Student: I have a nanobody and its target, a phage protein.

Target: MTREEMIKIIIKMYNETAEALEKADKEYNNDKKNAKKREVYRYVAAQEAVLNDLCYELEIDDLIDDGLDDEEK

Starting nanobody: QVQLAESGGGLVQPGGSLRLSCSASGGGFGFYSLGWYRQAPGKQRELVASIEAGLEQKTNYADSVKGRFTISRDNVEKRVYLEMNNLKPEDTAVYYCNAVRKKTEYWGQGTQVTVSS

Predicted structure:
């Protein structure tokens, strides 16, 4: 497996987790007294935090769109 | 786009404690270096404490606050904190939360901290 292929897998994992976090965040914010929804939110948020650290340490965080315009336009 | 909101400021007596909180919204919180700055009337804004992204989460403090203030971050709850102990009148200022990534920098609105007897 090449470095490029590994990076693609990691970025895919991050993007999928970020989408799941956005969904969990919306569901939790619509029902903030729901302990189950808070648990799901925190679970996905913890996954996203670990993948953040991984991408940051590998210096590939620039490949992740955080809602800003594409930096290479 | 990160949006930052500070809370926890107020009036406290010398020797007292306050905990400032800064909540963030937007993606990629864990990619940002975070900091607390303060600005007293008639003075320039100065760094109080910072905490880097990544696993190390290296902290830096202004000499005037070392041993009294502690910065920390919660990448799950998307918050940064400043625990302020043994407060002095010289700590009176508006405190600002800051988030920095390679090409972007965000600031909160500020929260007033007043230390007076």
């Amino acid at each position: 497996m090449t470095r490029e292929e590994m990076i693609k897998i990691i970025i895919k994992m991050y993007n999928e987790t970020a989408e799941a976090l956005e969904k969990a965040d919306k569901e939790y914010n619509n029902d903030k007294k729901n302990a189950k929804k808070r648990e799901v939110y925190r679970y996905v948020a913890a996954q996203e935090a670990v993948l953040n650290d991984l991408c940051y340490e590998l210096e590939i965080d620039d490949l992740i769109d955080d809602g800003l315009d594409d930096e290479e336009k | 786009q990160v949006q930052l909101a500070e809370s926890g400021g107020g009036l406290v007596q010398p020797g007292g404690s306050l905990r400032l909180s800064c909540s963030a919204s937007g993606g990629g919180f864990g990619f940002y270096s975070l900091g607390w700055y303060r600005q007293a009337p008639g003075k320039q804004r100065e760094l109080v404490a910072s905490i880097e992204a990544g696993l190390e989460q290296k902290t830096n403090y202004a000499d005037s606050v070392k041993g009294r203030f502690t910065i920390s971050r919660d990448n799950v709850e998307k918050r940064v904190y400043l625990e302020m102990n043994n407060l002095k009148p010289e700590d009176t200022a508006v405190y600002y939360c800051n988030a920095v990534r390679k090409k972007t920098e965000y600031w909160g609105q500020g929260t007033q901290v007043t230390v007076s007897s």

Numbering runs sequentially along each chain, with no antibody scheme. How does the starting design sit?

Tutor: On a largely helical, acidic surface. In CDR1, F31 rests against target Y14, N52, C55, D61 and I64, and Y32 hydrogen-bonds to target D66. CDR2 covers target D53, Y56 and E57, while CDR3 reaches target D61, D62, D66 and L68. The framework helps too: E77 pairs with target R38 and R42, and K78 with target E48. Every structure and outcome here is computed, with no experiment to confirm it.

Student: The backbone of G30 hydrogen-bonds to target N52. Does G30F make the association less stable?

Tutor: Yes, it is predicted to be far less stable. The mutant finds no reliable pose, perhaps because a ring cannot fit where glycine lies against the helix. The starting design remains the incumbent, our best so far.

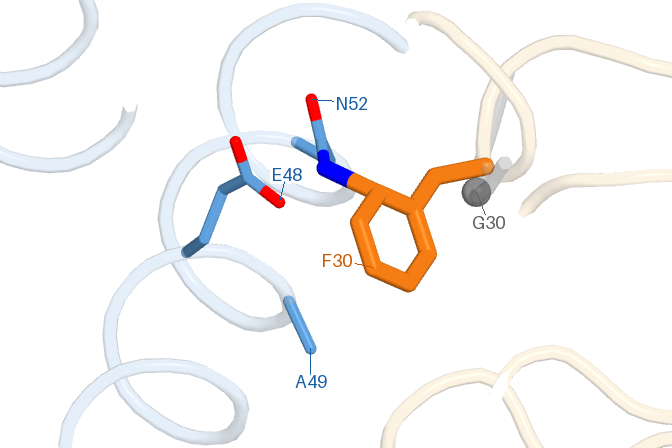
G30F beside target E48, A49 and N52, with the old side chain gray, the new one orange and target residues blue. Here and below, any dashes link polar atoms that lie close in one sampled model; the description keeps to bonds found in a majority of the models.

Student: A53 sits against target Y56, while R101 forms a salt bridge with target D66 and a hydrogen bond to the D61 backbone. If A53N and R101F were the only differences, would binding stay the same?

Tutor: No, predicted binding drops sharply, and no placement is convincing. Crowding at 53 or the lost charge at 101 could each be responsible.

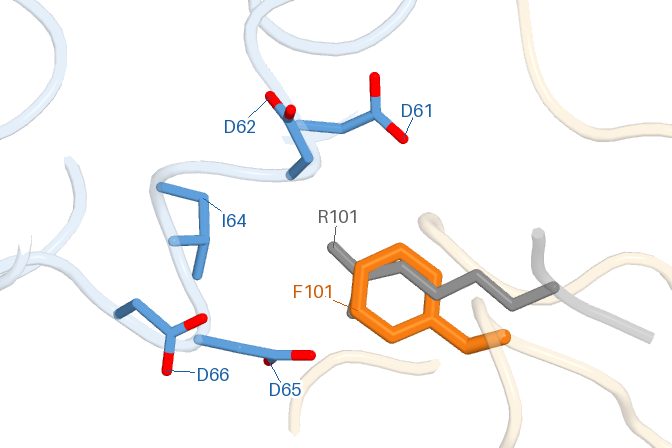
R101F with target D61, D62, I64, D65 and D66.

Student: What is expected of G26L, F31L and Y106K together? G26 has no steady contact, F31 has the broad one you described, and Y106 grazes target L68.

Tutor: Binding likely improves, and this mutant becomes the incumbent. L26 makes no steady contact, L31 keeps only target N52 and D61, K106 brushes target D70, and G30 loses its hydrogen bond. These contacts don't explain the gain, though extra positive charge may suit an acidic target.

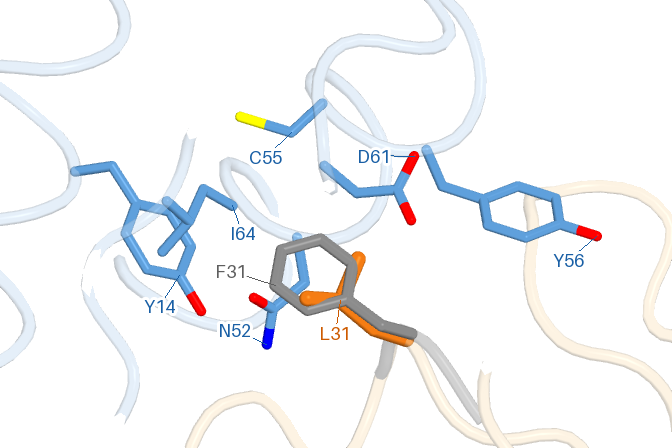
F31L with target Y14, N52, C55, Y56, D61 and I64.

Student: A53 still lies against target Y56. Which binds more tightly, the A53L mutant or the incumbent?

Tutor: The incumbent, by a wide predicted margin. The mutant has no dependable pose. Leucine is hydrophobic like alanine, so size is the likely problem beside that tyrosine.

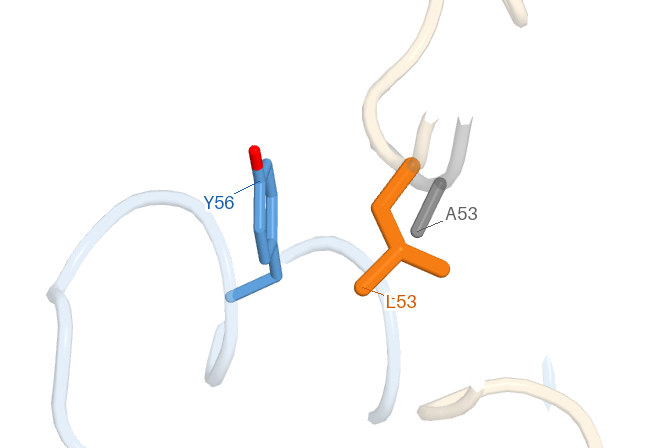
A53L with target Y56.

Student: G28 skims target Y14, E48 and N52, G30 skims N52, and T104 has no steady partner. Do G28N, G30V and T104M undermine what the incumbent does well?

Tutor: Yes, predicted binding is weaker. The nanobody docks differently, with V30 against target L21 and D25, M104 against D65, and N28 making only glancing contacts. Replacing the glycines may disfavor the earlier loop shape, but no change is isolated.

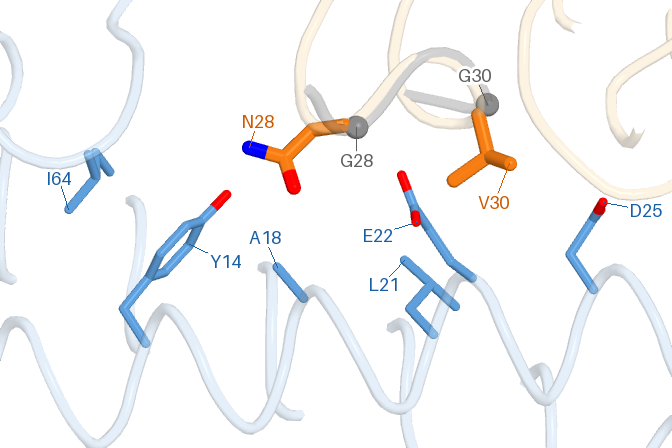
G28N and G30V with target Y14, A18, L21, E22, D25 and I64, the old binder laid onto the new pose.

Student: In CDR2, A53 meets target Y56, G54 grazes target D53, Y56 and E57, and L55 lies against D53 and E57, bonding to E57 through its backbone. Do A53V, G54N and L55F destabilize the association?

Tutor: Yes, severely in the prediction, which offers no trustworthy pose. Enlarging three neighbors probably overfills a close-fitting turn.

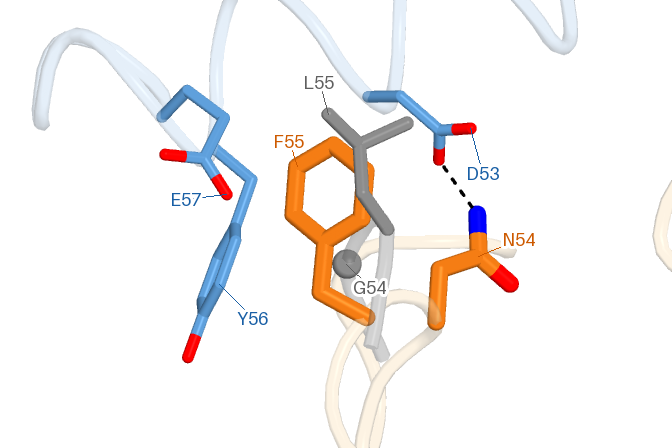
L55F and G54N with target D53, Y56 and E57.

Student: G30 only brushes target N52 in the incumbent. With G30S alone, would binding remain the same?

Tutor: No, it is expected to fall steeply, with the pose left uncertain. Since even serine fares badly, the loop may need glycine's backbone freedom as much as its small size.

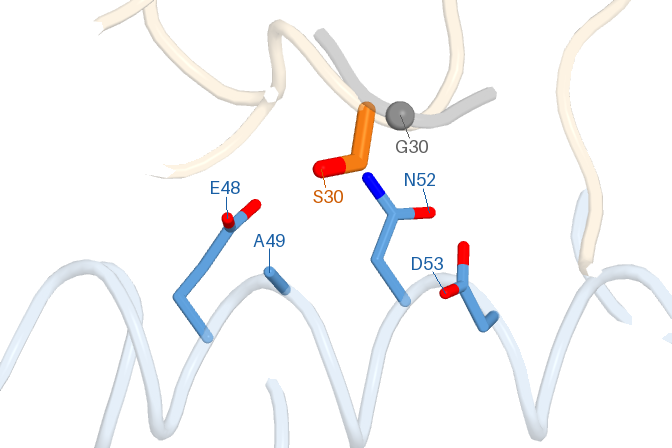
G30S with target E48, A49, N52 and D53.

Student: What outcome is expected for G54E? That glycine lightly touches target D53, Y56 and E57.

Tutor: Binding is likely much impaired, and no clear pose emerges. Glutamate would bring negative charge near two target acids, and any side chain might strain this turn.

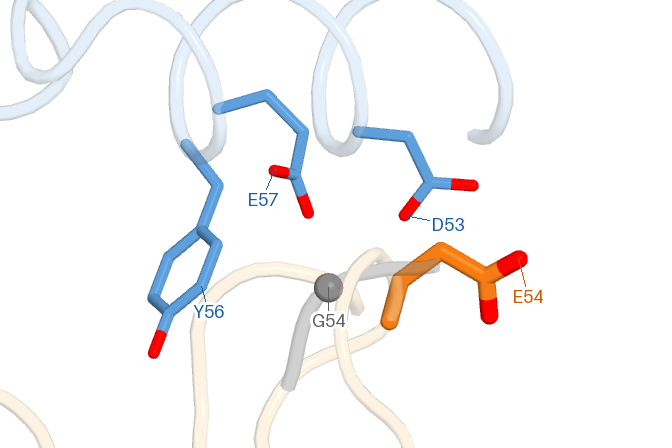
G54E with target D53, Y56 and E57, the mutant laid onto the earlier design's pose.

Student: Y32 has no steady contact in the incumbent. Which binds more tightly, that design or its Y32K mutant?

Tutor: The mutant is predicted to, and it becomes the incumbent. K32 lies along target Y56 and forms salt bridges with D61 and D62. The pose shifts, bringing L26 onto target L21, E22 and D25, while L31 and L55 give up some packing. Lysine probably suits this spot because its carbon chain can rest on the ring while its charged tip reaches the acids.

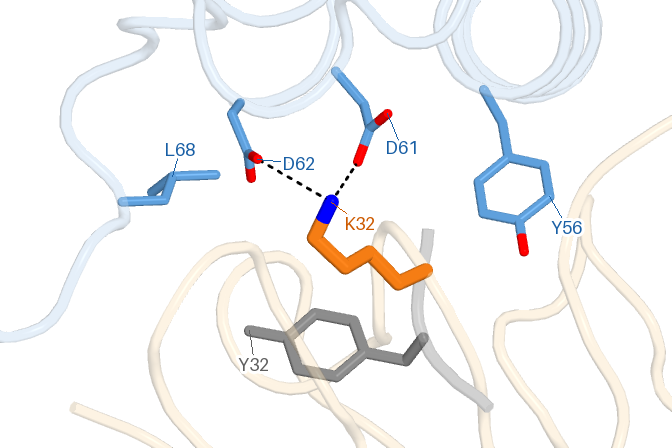
Y32K with target Y56, D61, D62 and L68.

Student: A53 meets target Y56, and G54's backbone now bonds to target D53. K102 touches target D62, bonds to the I64 backbone and pairs with D69. Do A53F, G54R and K102I undermine the incumbent?

Tutor: Yes, predicted binding is far poorer, without a credible pose. Isoleucine cannot make lysine's polar bonds, but added bulk in CDR2 could be enough by itself.

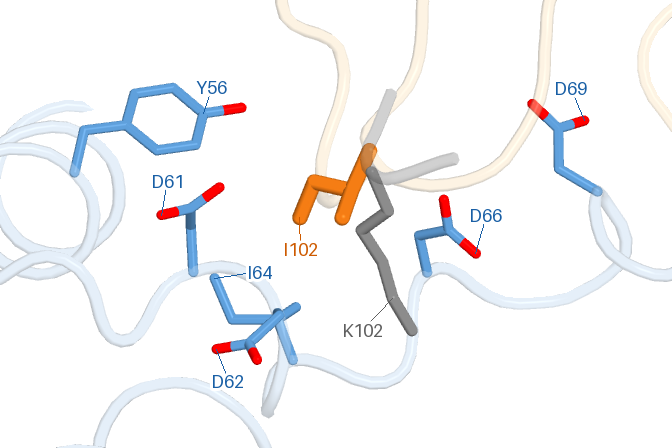
K102I with target Y56, D61, D62, I64, D66 and D69.

Student: L26 rests on target L21, E22 and D25, E52 hydrogen-bonds to target Y56, and L55 holds target E57. Do L26Q, E52G and L55Y make the association less stable?

Tutor: Yes, much less in the model. The pose shifts, Q26 merely grazes target L68 and D69, and G52 has no steady partner. Y55 keeps the backbone bond to target E57 and adds packing on D53, but K32 loses target Y56 and its bridge to D61. A loosened hold around that tyrosine is a plausible cause.

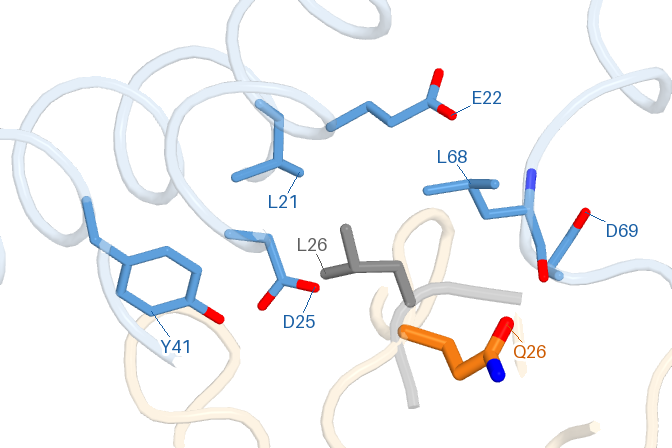
L26Q with target L21, E22, D25, Y41, L68 and D69.

Student: L26 has that same helical patch, and K32 contacts target Y56, D61 and D62. Would binding stay the same with L26F and K32R?

Tutor: No, it is predicted to decrease. In a shifted pose, F26 moves to target L68, and R32 pairs with D66 and D69 instead. E52 and G54 lose their hydrogen bonds. Keeping the positive charge seems insufficient, though either change might drive the shift.

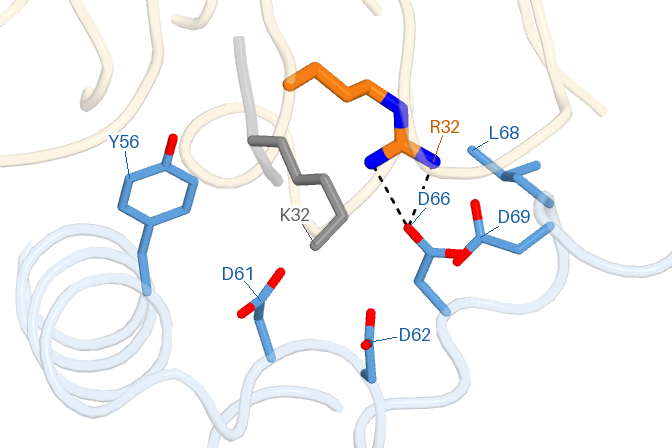
K32R with target Y56, D61, D62, D66, L68 and D69.

Student: R101 pairs with target D66 and D69 and leans on L68, K106 pairs with target D70, and L26 sits as before. What is expected from L26I, R101M and K106G?

Tutor: Likely a large loss of binding. The pose moves and none of the new residues makes steady contact. K103 picks up target D69, but that apparently cannot make up for removing two positive charges facing an acidic loop.

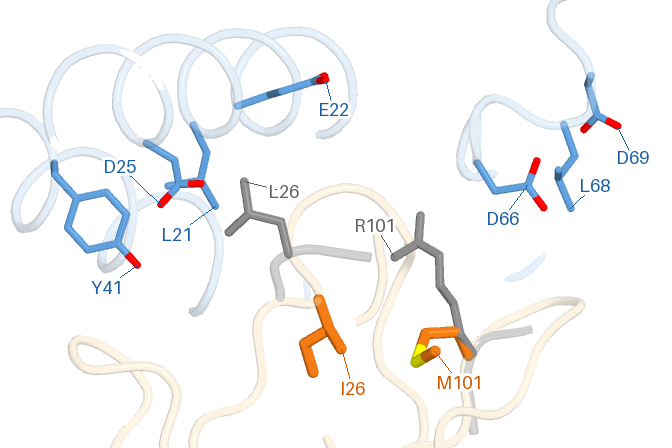
L26I and R101M with target L21, E22, D25, Y41, D66, L68 and D69.

Student: L26G alone removes the side chain lying on target L21, E22 and D25. Which binds more tightly, mutant or incumbent?

Tutor: Neither; the predictions look equivalent, so the incumbent stays. G26 bonds to target D25 through its backbone, and V2 and K78 gain contacts, while K32 leaves target Y56 and K102 loses its bridge to D69. Leucine's packing therefore seems dispensable.

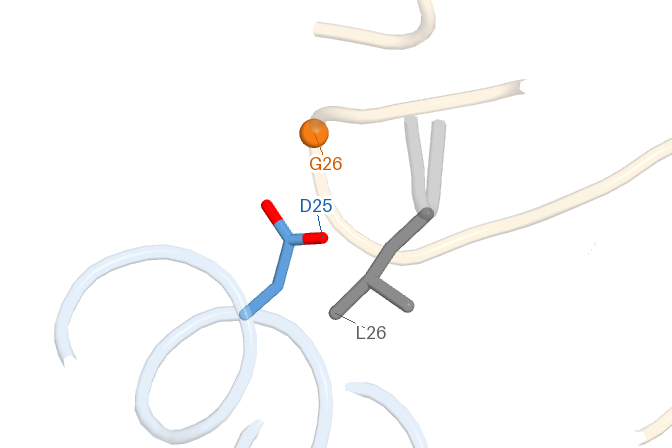
L26G with target D25, the old binder laid onto the new pose.

Student: K32 holds target Y56, D61 and D62, while the nanobody's E56 and T104 just brush target E57 and D70, respectively. Do K32Y, E56S and T104A undermine the incumbent?

Tutor: Yes, modelled binding declines. Y32 only skims target L68, S56 and A104 have no steady contacts, and a shift pulls L26 off its patch. Losing lysine's salt bridges is the likeliest reason, given what Y32K does alone.

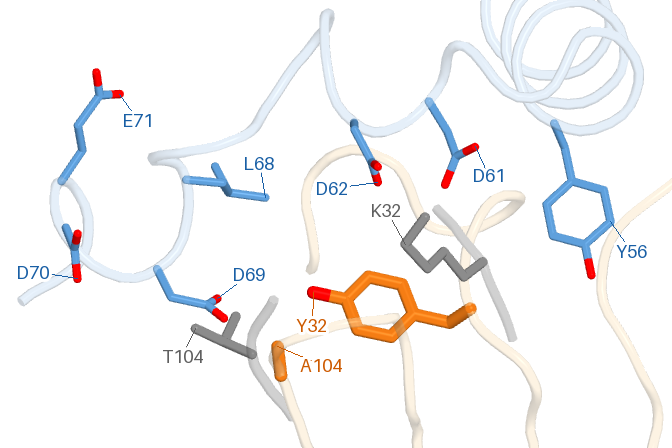
K32Y and T104A with target Y56, D61, D62, L68, D69, D70 and E71.

Student: L34 has no steady contact, and L55 packs against target E57 and bonds to it through the backbone. Do L34M and L55R make the association less stable?

Tutor: No, it is predicted to become more stable, making this mutant the incumbent. R55 keeps the backbone bond and adds a salt bridge to target E57. That pairing is the apparent benefit, although M34, still without steady contact, could help indirectly.

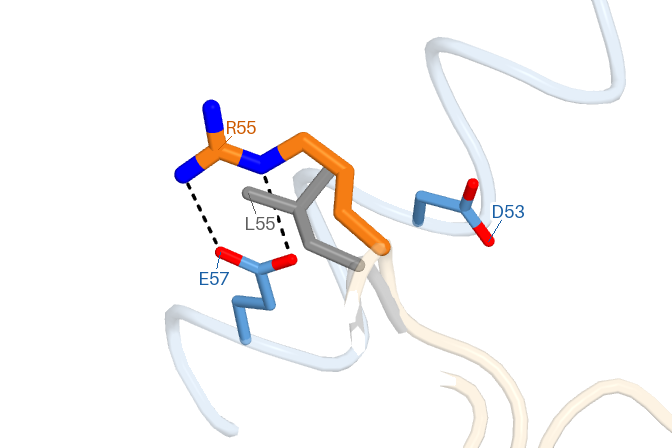
L55R with target D53 and E57.

Student: L26 remains on its patch, G27 grazes target L68, and L31 touches target I64 and bonds to N52 through its backbone. With L26V, G27V and L31R, would binding remain the same?

Tutor: No, predicted binding falls greatly. Both valines find packing, and R31 hydrogen-bonds to target Y14 and N52 and pairs with D66. But the pose shifts, and K32 loses target Y56 and D61. The new contacts seem to cost more valuable ones.

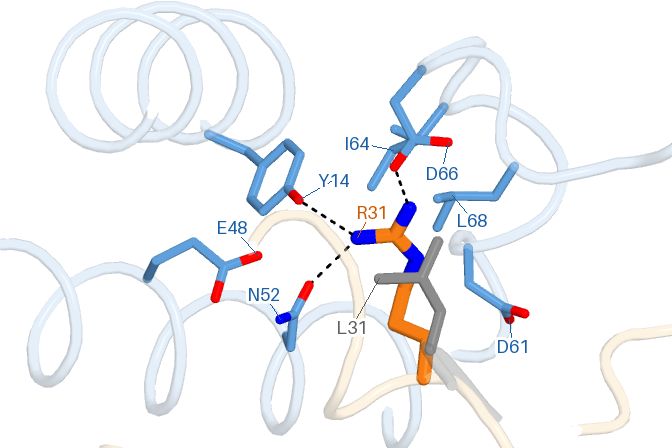
L31R with target Y14, E48, N52, D61, I64, D66 and L68.

Student: Which design comes out best overall?

Tutor: The one carrying G26L, F31L, Y32K, L34M, L55R and Y106K. Its modelled interface is confident, and it is predicted to bind far better than the start.

Final nanobody: QVQLAESGGGLVQPGGSLRLSCSASLGGFGLKSMGWYRQAPGKQRELVASIEAGREQKTNYADSVKGRFTISRDNVEKRVYLEMNNLKPEDTAVYYCNAVRKKTEKWGQGTQVTVSS

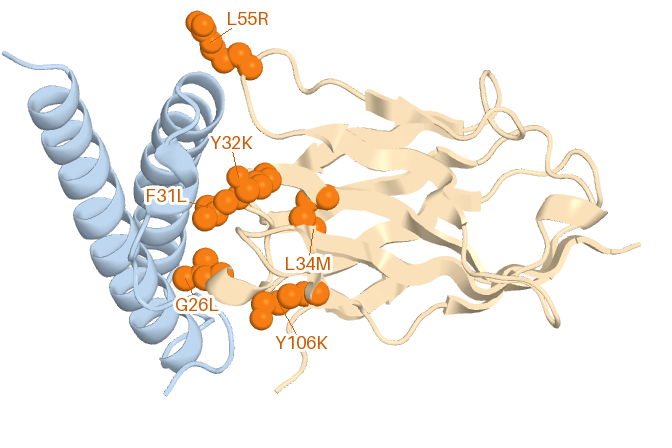
The whole final complex, target pale blue and binder pale orange, with side chains that differ from the start as orange spheres.

Student: What does this target want from a binder?

Tutor: The predictions favor positive side chains placed at particular target acids: K32 at D61 and D62, R55 at E57, R101 at D66 and D69, and K102 at D69. Of these, only K32 is supported by a single change. Target Y56 is met by the nanobody's K32, E52 and small A53, and target I64 by hydrophobic L31. Framework E77 and K78 keep their salt bridges to target R38, R42 and E48, though neither is varied.

The predictions also favor glycine at 30 and 54, while 26 accepts leucine or glycine. They argue against bulk at 53, stripping positive charge from CDR3, and gaining contacts at the expense of K32's hold on the target.